The target is nitrogen regulatory protein P-II from Rhodospirillaceae.

Target sequence: MLTHTVKKVEMFIEKPQLKQVVQLIQECGAKRYTVIPTLEGRGLDGAWQDDMPVDAQHMVQVVVLTRPKKAEALLEGLAPILESWPGVVCVSDIQVIRLERF

Starting minibinder sequence: QNAWRLARAYVKRAKRGRFNVIFVARGENASMLARASSSRSREAALATGRRLIRELFPDSDVELEDLTGEAQ

Here is the predicted structure of the unmutated complex.
């Protein structure tokens, strides 16, 4: 089976930031994104400090699968948002079956 | 169990007179950016950021950068 490497950009952000983040996703040329409500949580992948986002009832997860160049542009726009607001973004490599959809 | 390696750490001035510590870390096939803390003074942010590096990344040689003098 033929697969292709693309980027998974996964973030946890506060709900009020969602509109701005969606606009950024569209501006970087990513065609698809998924917004996932969360019930509760505490820090995504280990402890950085007590003031990581702790109220998951106000946090949403956003997932974007896109090609590396578009992922880079998205991350450049996300950085100032995540520097100012509670949240985290993680970028990883994934394999997809149908490259043309990204 | 932290498989992340610190790549960069810095402090930036934020709204409402706050100072935020930001970590950039790398895993095997992943990268992460997170706000690690938010403090009311520059000195507190620098102290907190340096303490967090020692606690979370004790083997790292990455030093905390002070970017609070940049226009943003």
């Amino acid at each position: 089976m033929l697969t292709h490497t693309v980027k998974k950009v996964e973030m946890f952000i506060e709900k009020p930031q969602l509109k701005q983040v969606v606009q950024l996703i569209q501006e970087c040329g990513a065609k698809r994104y998924t917004v996932i409500p969360t019930l509760e949580g505490r820090g995504l992948d280990g402890a950085w400090q007590d003031d990581m986002p702790v109220d998951a009832q106000h946090m949403v997860q956003v997932v974007v699968l896109t090609r590396p160049k578009k992922a880079e542009a998205l991350l450049e726009g996300l950085a100032p948002i995540l520097e100012s607001w509670p949240g985290v973004v993680c970028v990883s490599d994934i394999q997809v079956i149908r490259l043309e959809r990204f | 169990q932290n498989a992340w390696r610190l790549a960069r750490a810095y402090v930036k001035r934020a709204k409402r007179g706050r100072f935020n510590v930001i970590f950039v870390a790398r895993g095997e096939n992943a990268s992460m950016l997170a706000r690690a803390s938010s403090s009311r003074s520059r000195e507190a942010a620098l102290a907190t950021g340096r303490r967090l590096i020692r606690e979370l990344f004790p083997d790292s040689d990455v030093e905390l950068e002070d970017l609070t003098g940049e226009a943003q």

The structures and binding changes described here are all computed predictions, not laboratory measurements.

The first design makes the swap S31R in the binder, and the predicted effect on binding is neutral. Ser31, on the binder's third strand, shares a backbone hydrogen bond with the target's Val91. Arginine keeps that bond and adds a salt bridge to target Glu72, while binder Leu56 picks up a contact with target Leu44. These additions bring no clear gain, so the starting sequence remains the parent, the best design so far and the one the next swap is made on.

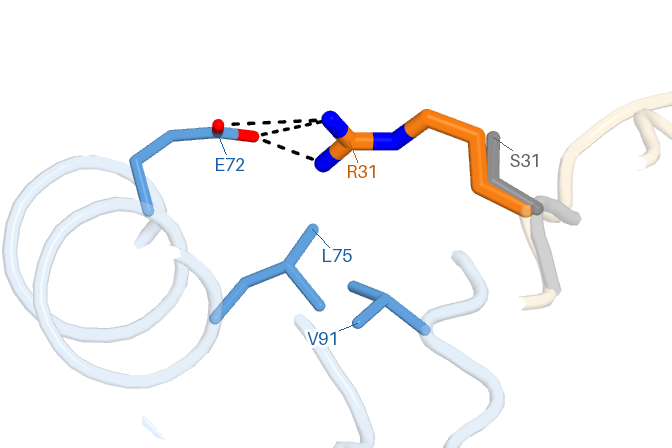
S31R beside target Glu72, Leu75 and Val91, with the old side chain in gray, the new one in orange and target residues in blue. The close-ups each come from a single predicted structure, whose polar contacts are dashed; only those that persist from model to model count as bonds in the text.

With M32V, the complex is predicted to form less readily. Met32, also on the third strand, rests against the target's Trp48 and Val88. The valine design cannot be placed reliably on the target, so its contacts are unknown, but a short, branched side chain may lack the reach of a flexible methionine. Met32 stays.

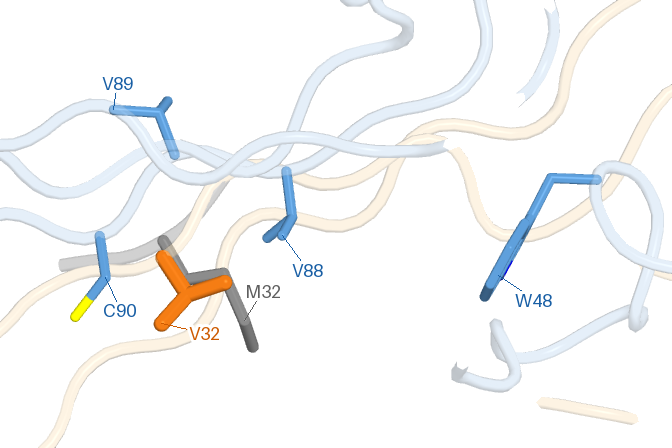
M32V with target Trp48, Val88, Val89 and Cys90.

S38H is worth a look because it impairs predicted binding. Ser38 lies farther along the same strand and only grazes the target's Asp51. The histidine design yields no trustworthy bound structure, and so faint an original contact doesn't explain the loss. The swap is dropped.

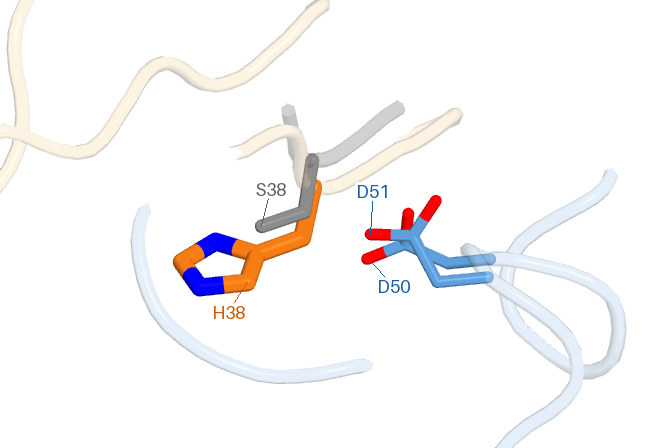
S38H near target Asp50 and Asp51.

The effect of I22N on computed binding is strongly detrimental. Ile22, on the binder's second strand, lies against the target's Glu83, and with asparagine there is no dependable model of the complex. A small polar group probably cannot replace the hydrophobic surface that supports this contact, and it may also weaken the strand. The parent keeps Ile22.

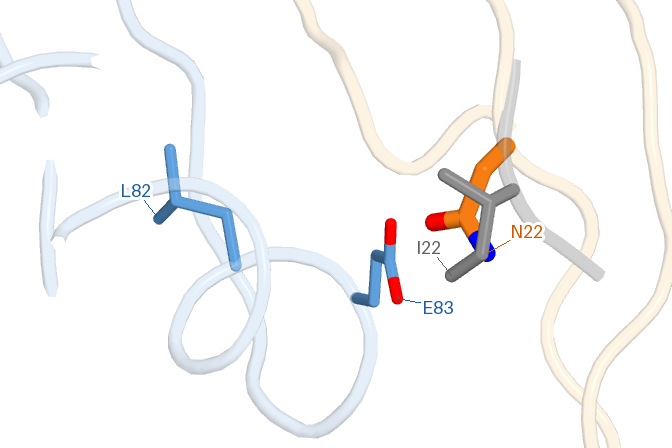
I22N with target Leu82 and Glu83.

After R35L, the modelled complex forms about as readily as before. Arg35, on the third strand, hydrogen bonds to the backbone of target Ser84 and leans on Trp85 and Pro86. Leucine retains the Trp85 contact, loses the others and gains a backbone-to-backbone hydrogen bond with target Gly87. The trade appears even, and the parent is unchanged.

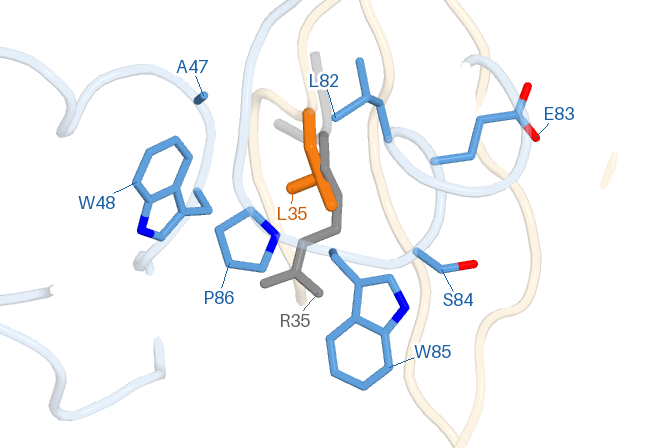
R35L with target Trp48 and the stretch from Leu82 to Pro86.

R35N, at the same position, improves predicted binding. Asparagine gives up arginine's bond to target Ser84 but hydrogen bonds to the backbone of Leu82 and Trp85, stays against Trp85 and Pro86, and pairs its own backbone with Gly87. Here a target helix gives way to a loop, a setting that often leaves backbone groups without partners, and a short amide seems well placed to satisfy them. This design becomes the parent.

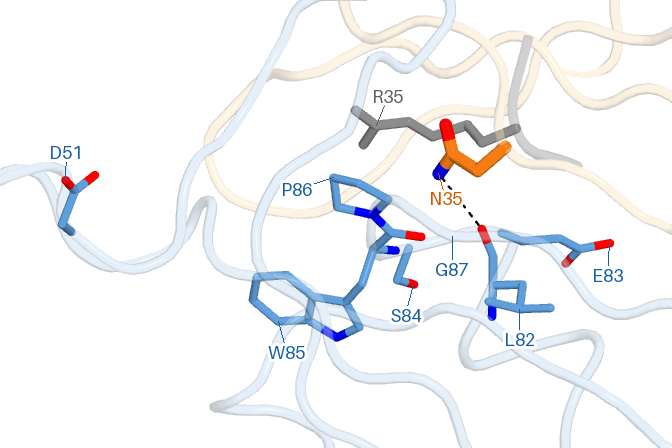
R35N with target residues Leu82 through Gly87.

A36Y has an unfavorable effect on modelled binding. Ala36, next along the third strand, just brushes the target's Leu44 and Asp45. Tyrosine makes fuller contact with Leu44, but binder Leu33 loses its contact with target Ala79. The large ring may nudge the strand out of position, and the swap is not kept.

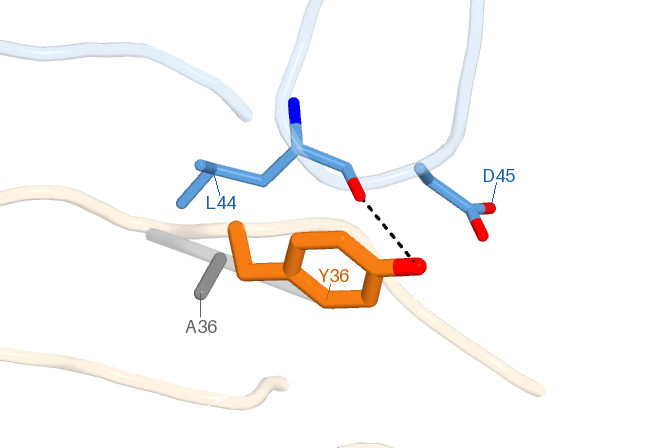
A36Y beside target Leu44 and Asp45.

With A14Y, the complex is expected to form less readily. Ala14, on the binder's first strand, hardly reaches the target's Glu83 and Ser84, whereas tyrosine settles against Ser84. Elsewhere, binder Asn35 gains a hydrogen bond to the Glu83 backbone and binder Ala36 meets target Leu44, but binder Asn29 no longer rests on target Asp93. The added bulk may shift the binder's seating, though the contacts show no clear cause. Ala14 stays.

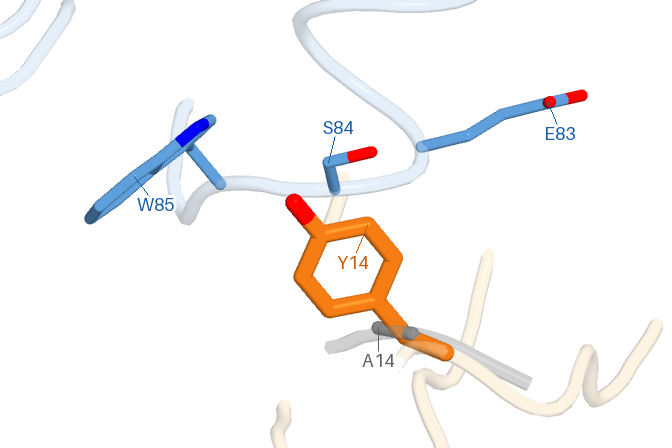
A14Y with target Glu83, Ser84 and Trp85.

A36V is worth a look because it leaves predicted binding about where it was. Like tyrosine, valine turns alanine's glancing contact with target Leu44 into real packing, this time with the loss of binder Asn29's packing against target Asp93. The position seems to tolerate a modest increase in size without rewarding it, so the parent keeps alanine.

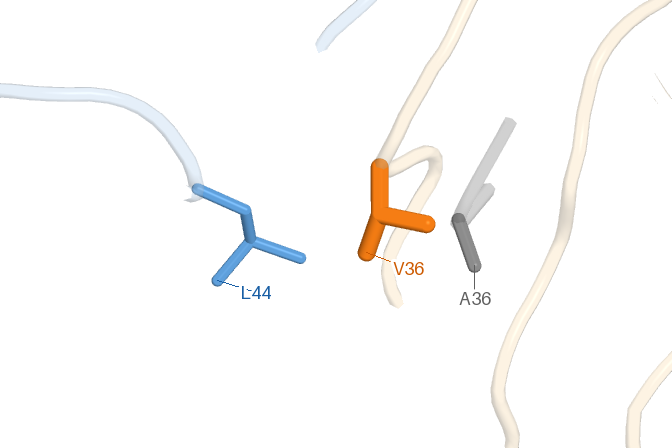
A36V beside target Leu44.

The computed effect of I22L is neutral. Leucine sits against the target's Glu83 just as isoleucine does. Set beside the large predicted loss with asparagine, this suggests that hydrophobic character matters more at this second-strand position than the exact branching. Ile22 is retained.

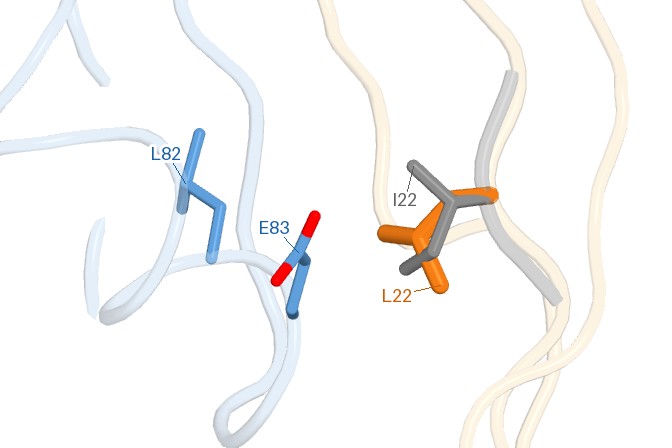
I22L with target Leu82 and Glu83.

Once N35Q is made, the modelled complex forms less readily. Glutamine preserves asparagine's hydrogen bonds to target Leu82, Trp85 and Gly87, along with the Pro86 contact, but it stops packing against Trp85. Its extra methylene probably makes for a looser fit even though the bonding partners are the same. Asn35 stays.

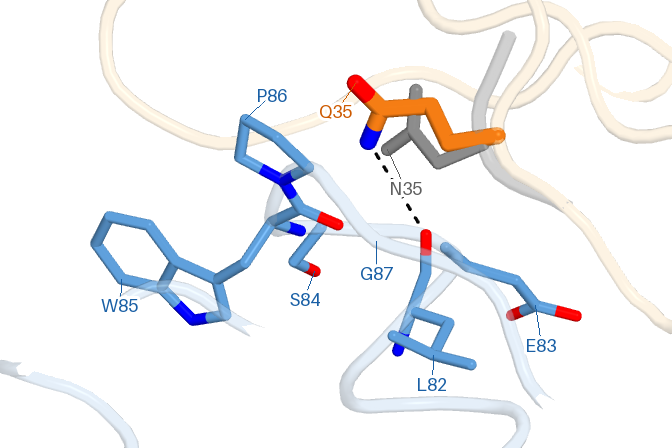
N35Q with target residues Leu82 through Gly87.

S31R returns, now on the parent carrying Asn35, and it improves predicted binding. As before, arginine keeps serine's backbone bond to target Val91 and adds a salt bridge to Glu72. This time binder Leu33 also gains packing against target Val89. Asn35 may seat the strand so that the salt bridge pays off, a reminder that a swap's value can depend on the rest of the sequence. The parent is now S31R+R35N.

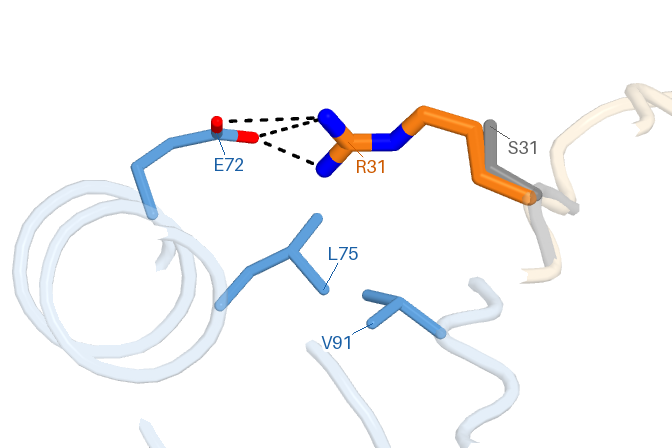
S31R with target Glu72, Leu75 and Val91.

The effect of K12T on predicted binding is detrimental. Lys12, on the first strand, lies along the target's Glu83 and forms a salt bridge with it. Threonine is short and uncharged and scarcely reaches that glutamate, which likely accounts for the loss. The parent keeps lysine.

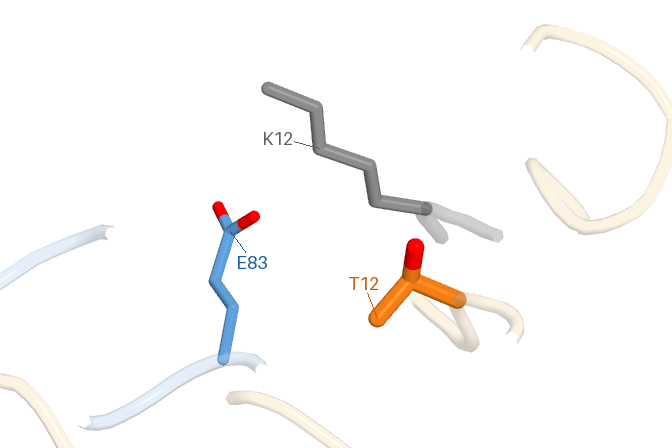
K12T beside target Glu83.

With Y10N, the complex is computed to form less readily. Tyr10, on the same strand, both touches and hydrogen bonds to the target's Glu83. Asparagine makes no lasting contact with the target, presumably because it is too short, and a new contact between binder Met32 and target Cys90 doesn't make up the difference. Tyr10 stays.

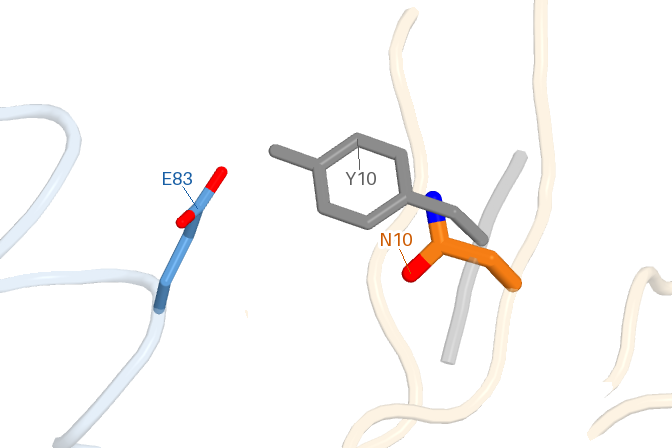
Y10N beside target Glu83.

L56R, on the binder's helix, strengthens modelled binding. In the parent, Leu56 only skims the target's Leu44, whereas arginine hydrogen bonds to that residue's backbone. Binder Phe23 also comes against Leu44, and binder Leu52 against target Asp45. A long hydrogen bond donor seems to suit this target loop and may draw it closer. The parent becomes S31R+R35N+L56R.

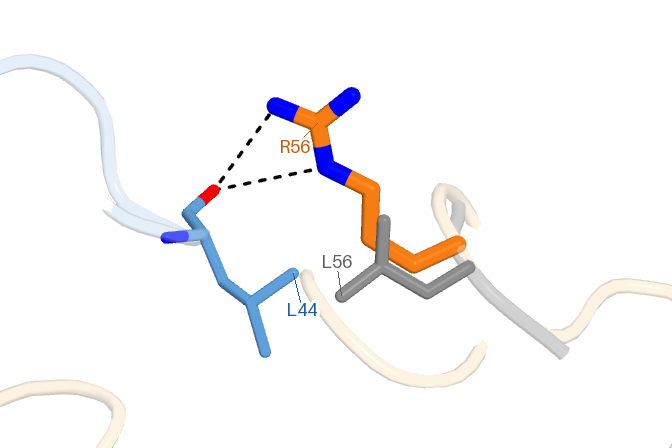
L56R beside target Leu44.

A30R has a neutral effect on predicted binding. At this third-strand position, alanine and arginine both rest against the target's Ser92, and the new charge finds no partner on the target. Binder Leu52 gains packing against target Leu44, while binder Tyr10 loses its packing against target Glu83. The swap is not carried forward.

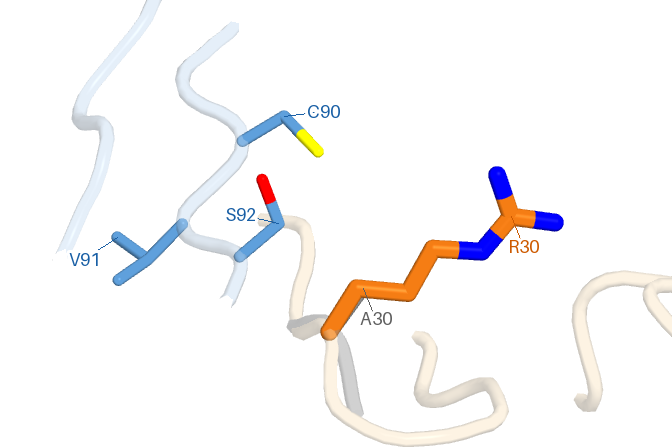
A30R with target Cys90, Val91 and Ser92.

After N20Y, the complex is predicted to form less readily. Asn20, on the second strand, hydrogen bonds to the backbone of target Glu83. Tyrosine bonds to the Ser84 backbone instead and lies against Ser84 and Pro86. The broader contact apparently does not repay the loss of a compact amide near the end of the target helix, so Asn20 stays.

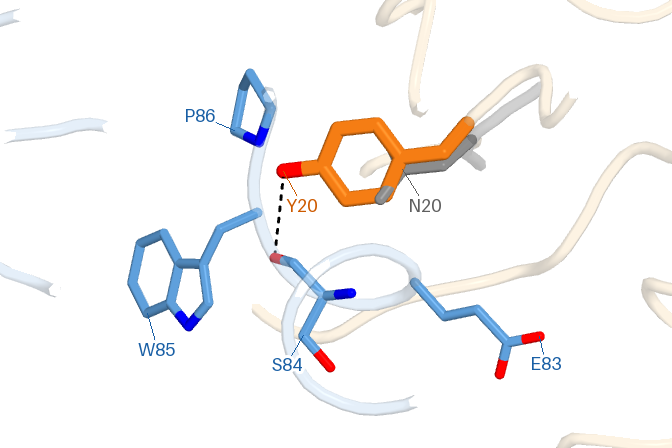
N20Y with target Glu83, Ser84, Trp85 and Pro86.

K15P is worth a look because it improves computed binding. Lys15, on the first strand, has no persistent contact with the target, while proline nestles against the target's Ser84 and Trp85. Proline often disrupts strands, but here its compact ring seems to supply a useful surface, and it may stiffen the local backbone too. Pro15 joins the parent.

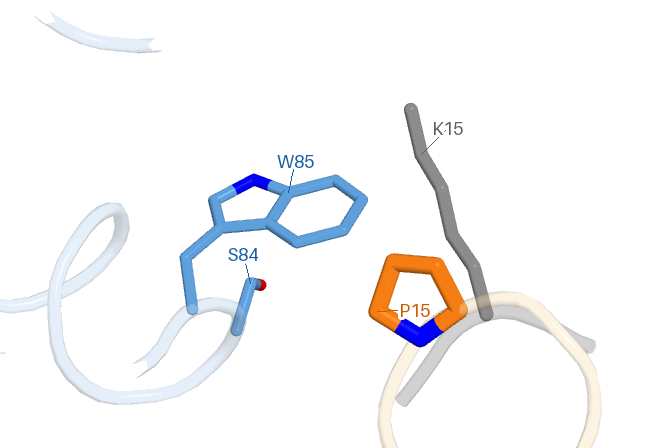
K15P beside target Ser84 and Trp85.

The predicted effect of R51E is neutral. Arg51, on the binder's helix, forms a salt bridge with the target's Asp45, and glutamate holds no stable contact in its place. Binder Ser37 also loses its hydrogen bond and packing with Asp45, and binder Arg56 loses its bond to the backbone of target Leu44. The contacts don't explain why these losses cost so little. The parent keeps Arg51.

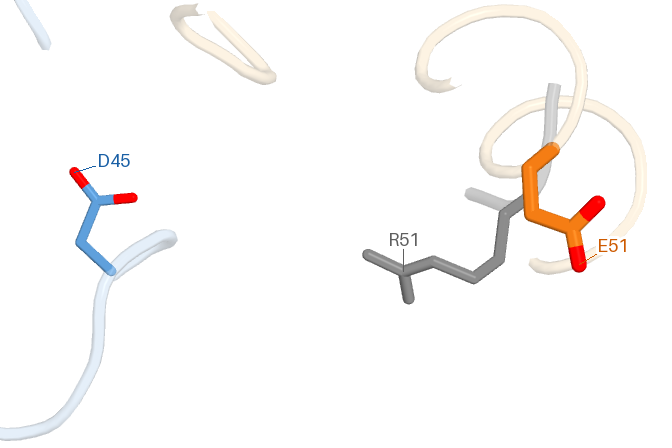
R51E beside target Asp45.

The best design overall is K15P+S31R+R35N+L56R. It is predicted to bind far better than the starting minibinder, and its interface is modelled with confidence.

Final sequence: QNAWRLARAYVKRAPRGRFNVIFVARGENARMLANASSSRSREAALATGRRLIRERFPDSDVELEDLTGEAQ

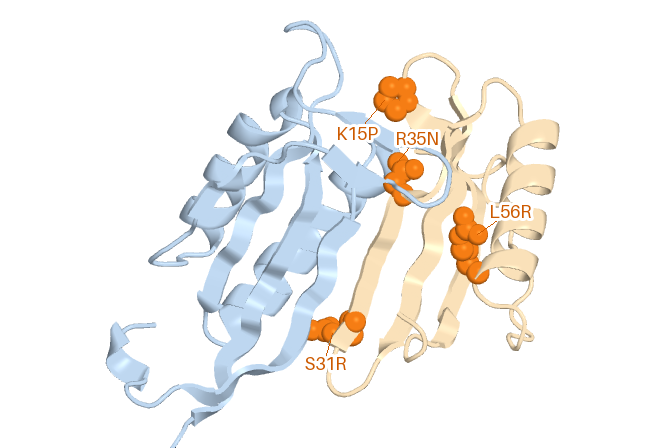
The whole final complex, with the target in pale blue, the binder in pale orange and the side chains that differ from the start as orange spheres.

For this target, the predictions favor a binder whose third strand pairs with the target's backbone, with binder positions 29, 31, 33 and 35 bonding to Asp93, Val91, Val89 and Gly87, respectively. Along that strand, they prefer asparagine at 35 to arginine, leucine or glutamine, probably for its fit to the backbone of target Leu82 and Trp85. With that asparagine present, they reward arginine at 31, opposite target Glu72. Binder Met32 supplies hydrophobic packing against target Val88, and binder Leu33 against target Ala79 and Leu82.

Around the target's Glu83, the favored binder side chains are tyrosine at 10, a positively charged lysine at 12, a small amide at 20 and an aliphatic residue such as isoleucine or leucine at 22. Proline at 15 extends this patch to target Ser84 and Trp85. On the binder's helix, the predictions favor arginine at 56, reaching to target Leu44, while the salt bridge from position 51 appears dispensable.

They weigh against shortening the binder's side chains at 10, 12 and 32, against bulky rings at 14, 20, 36 and 38, and most strongly against a polar asparagine in place of the hydrophobic residue at 22.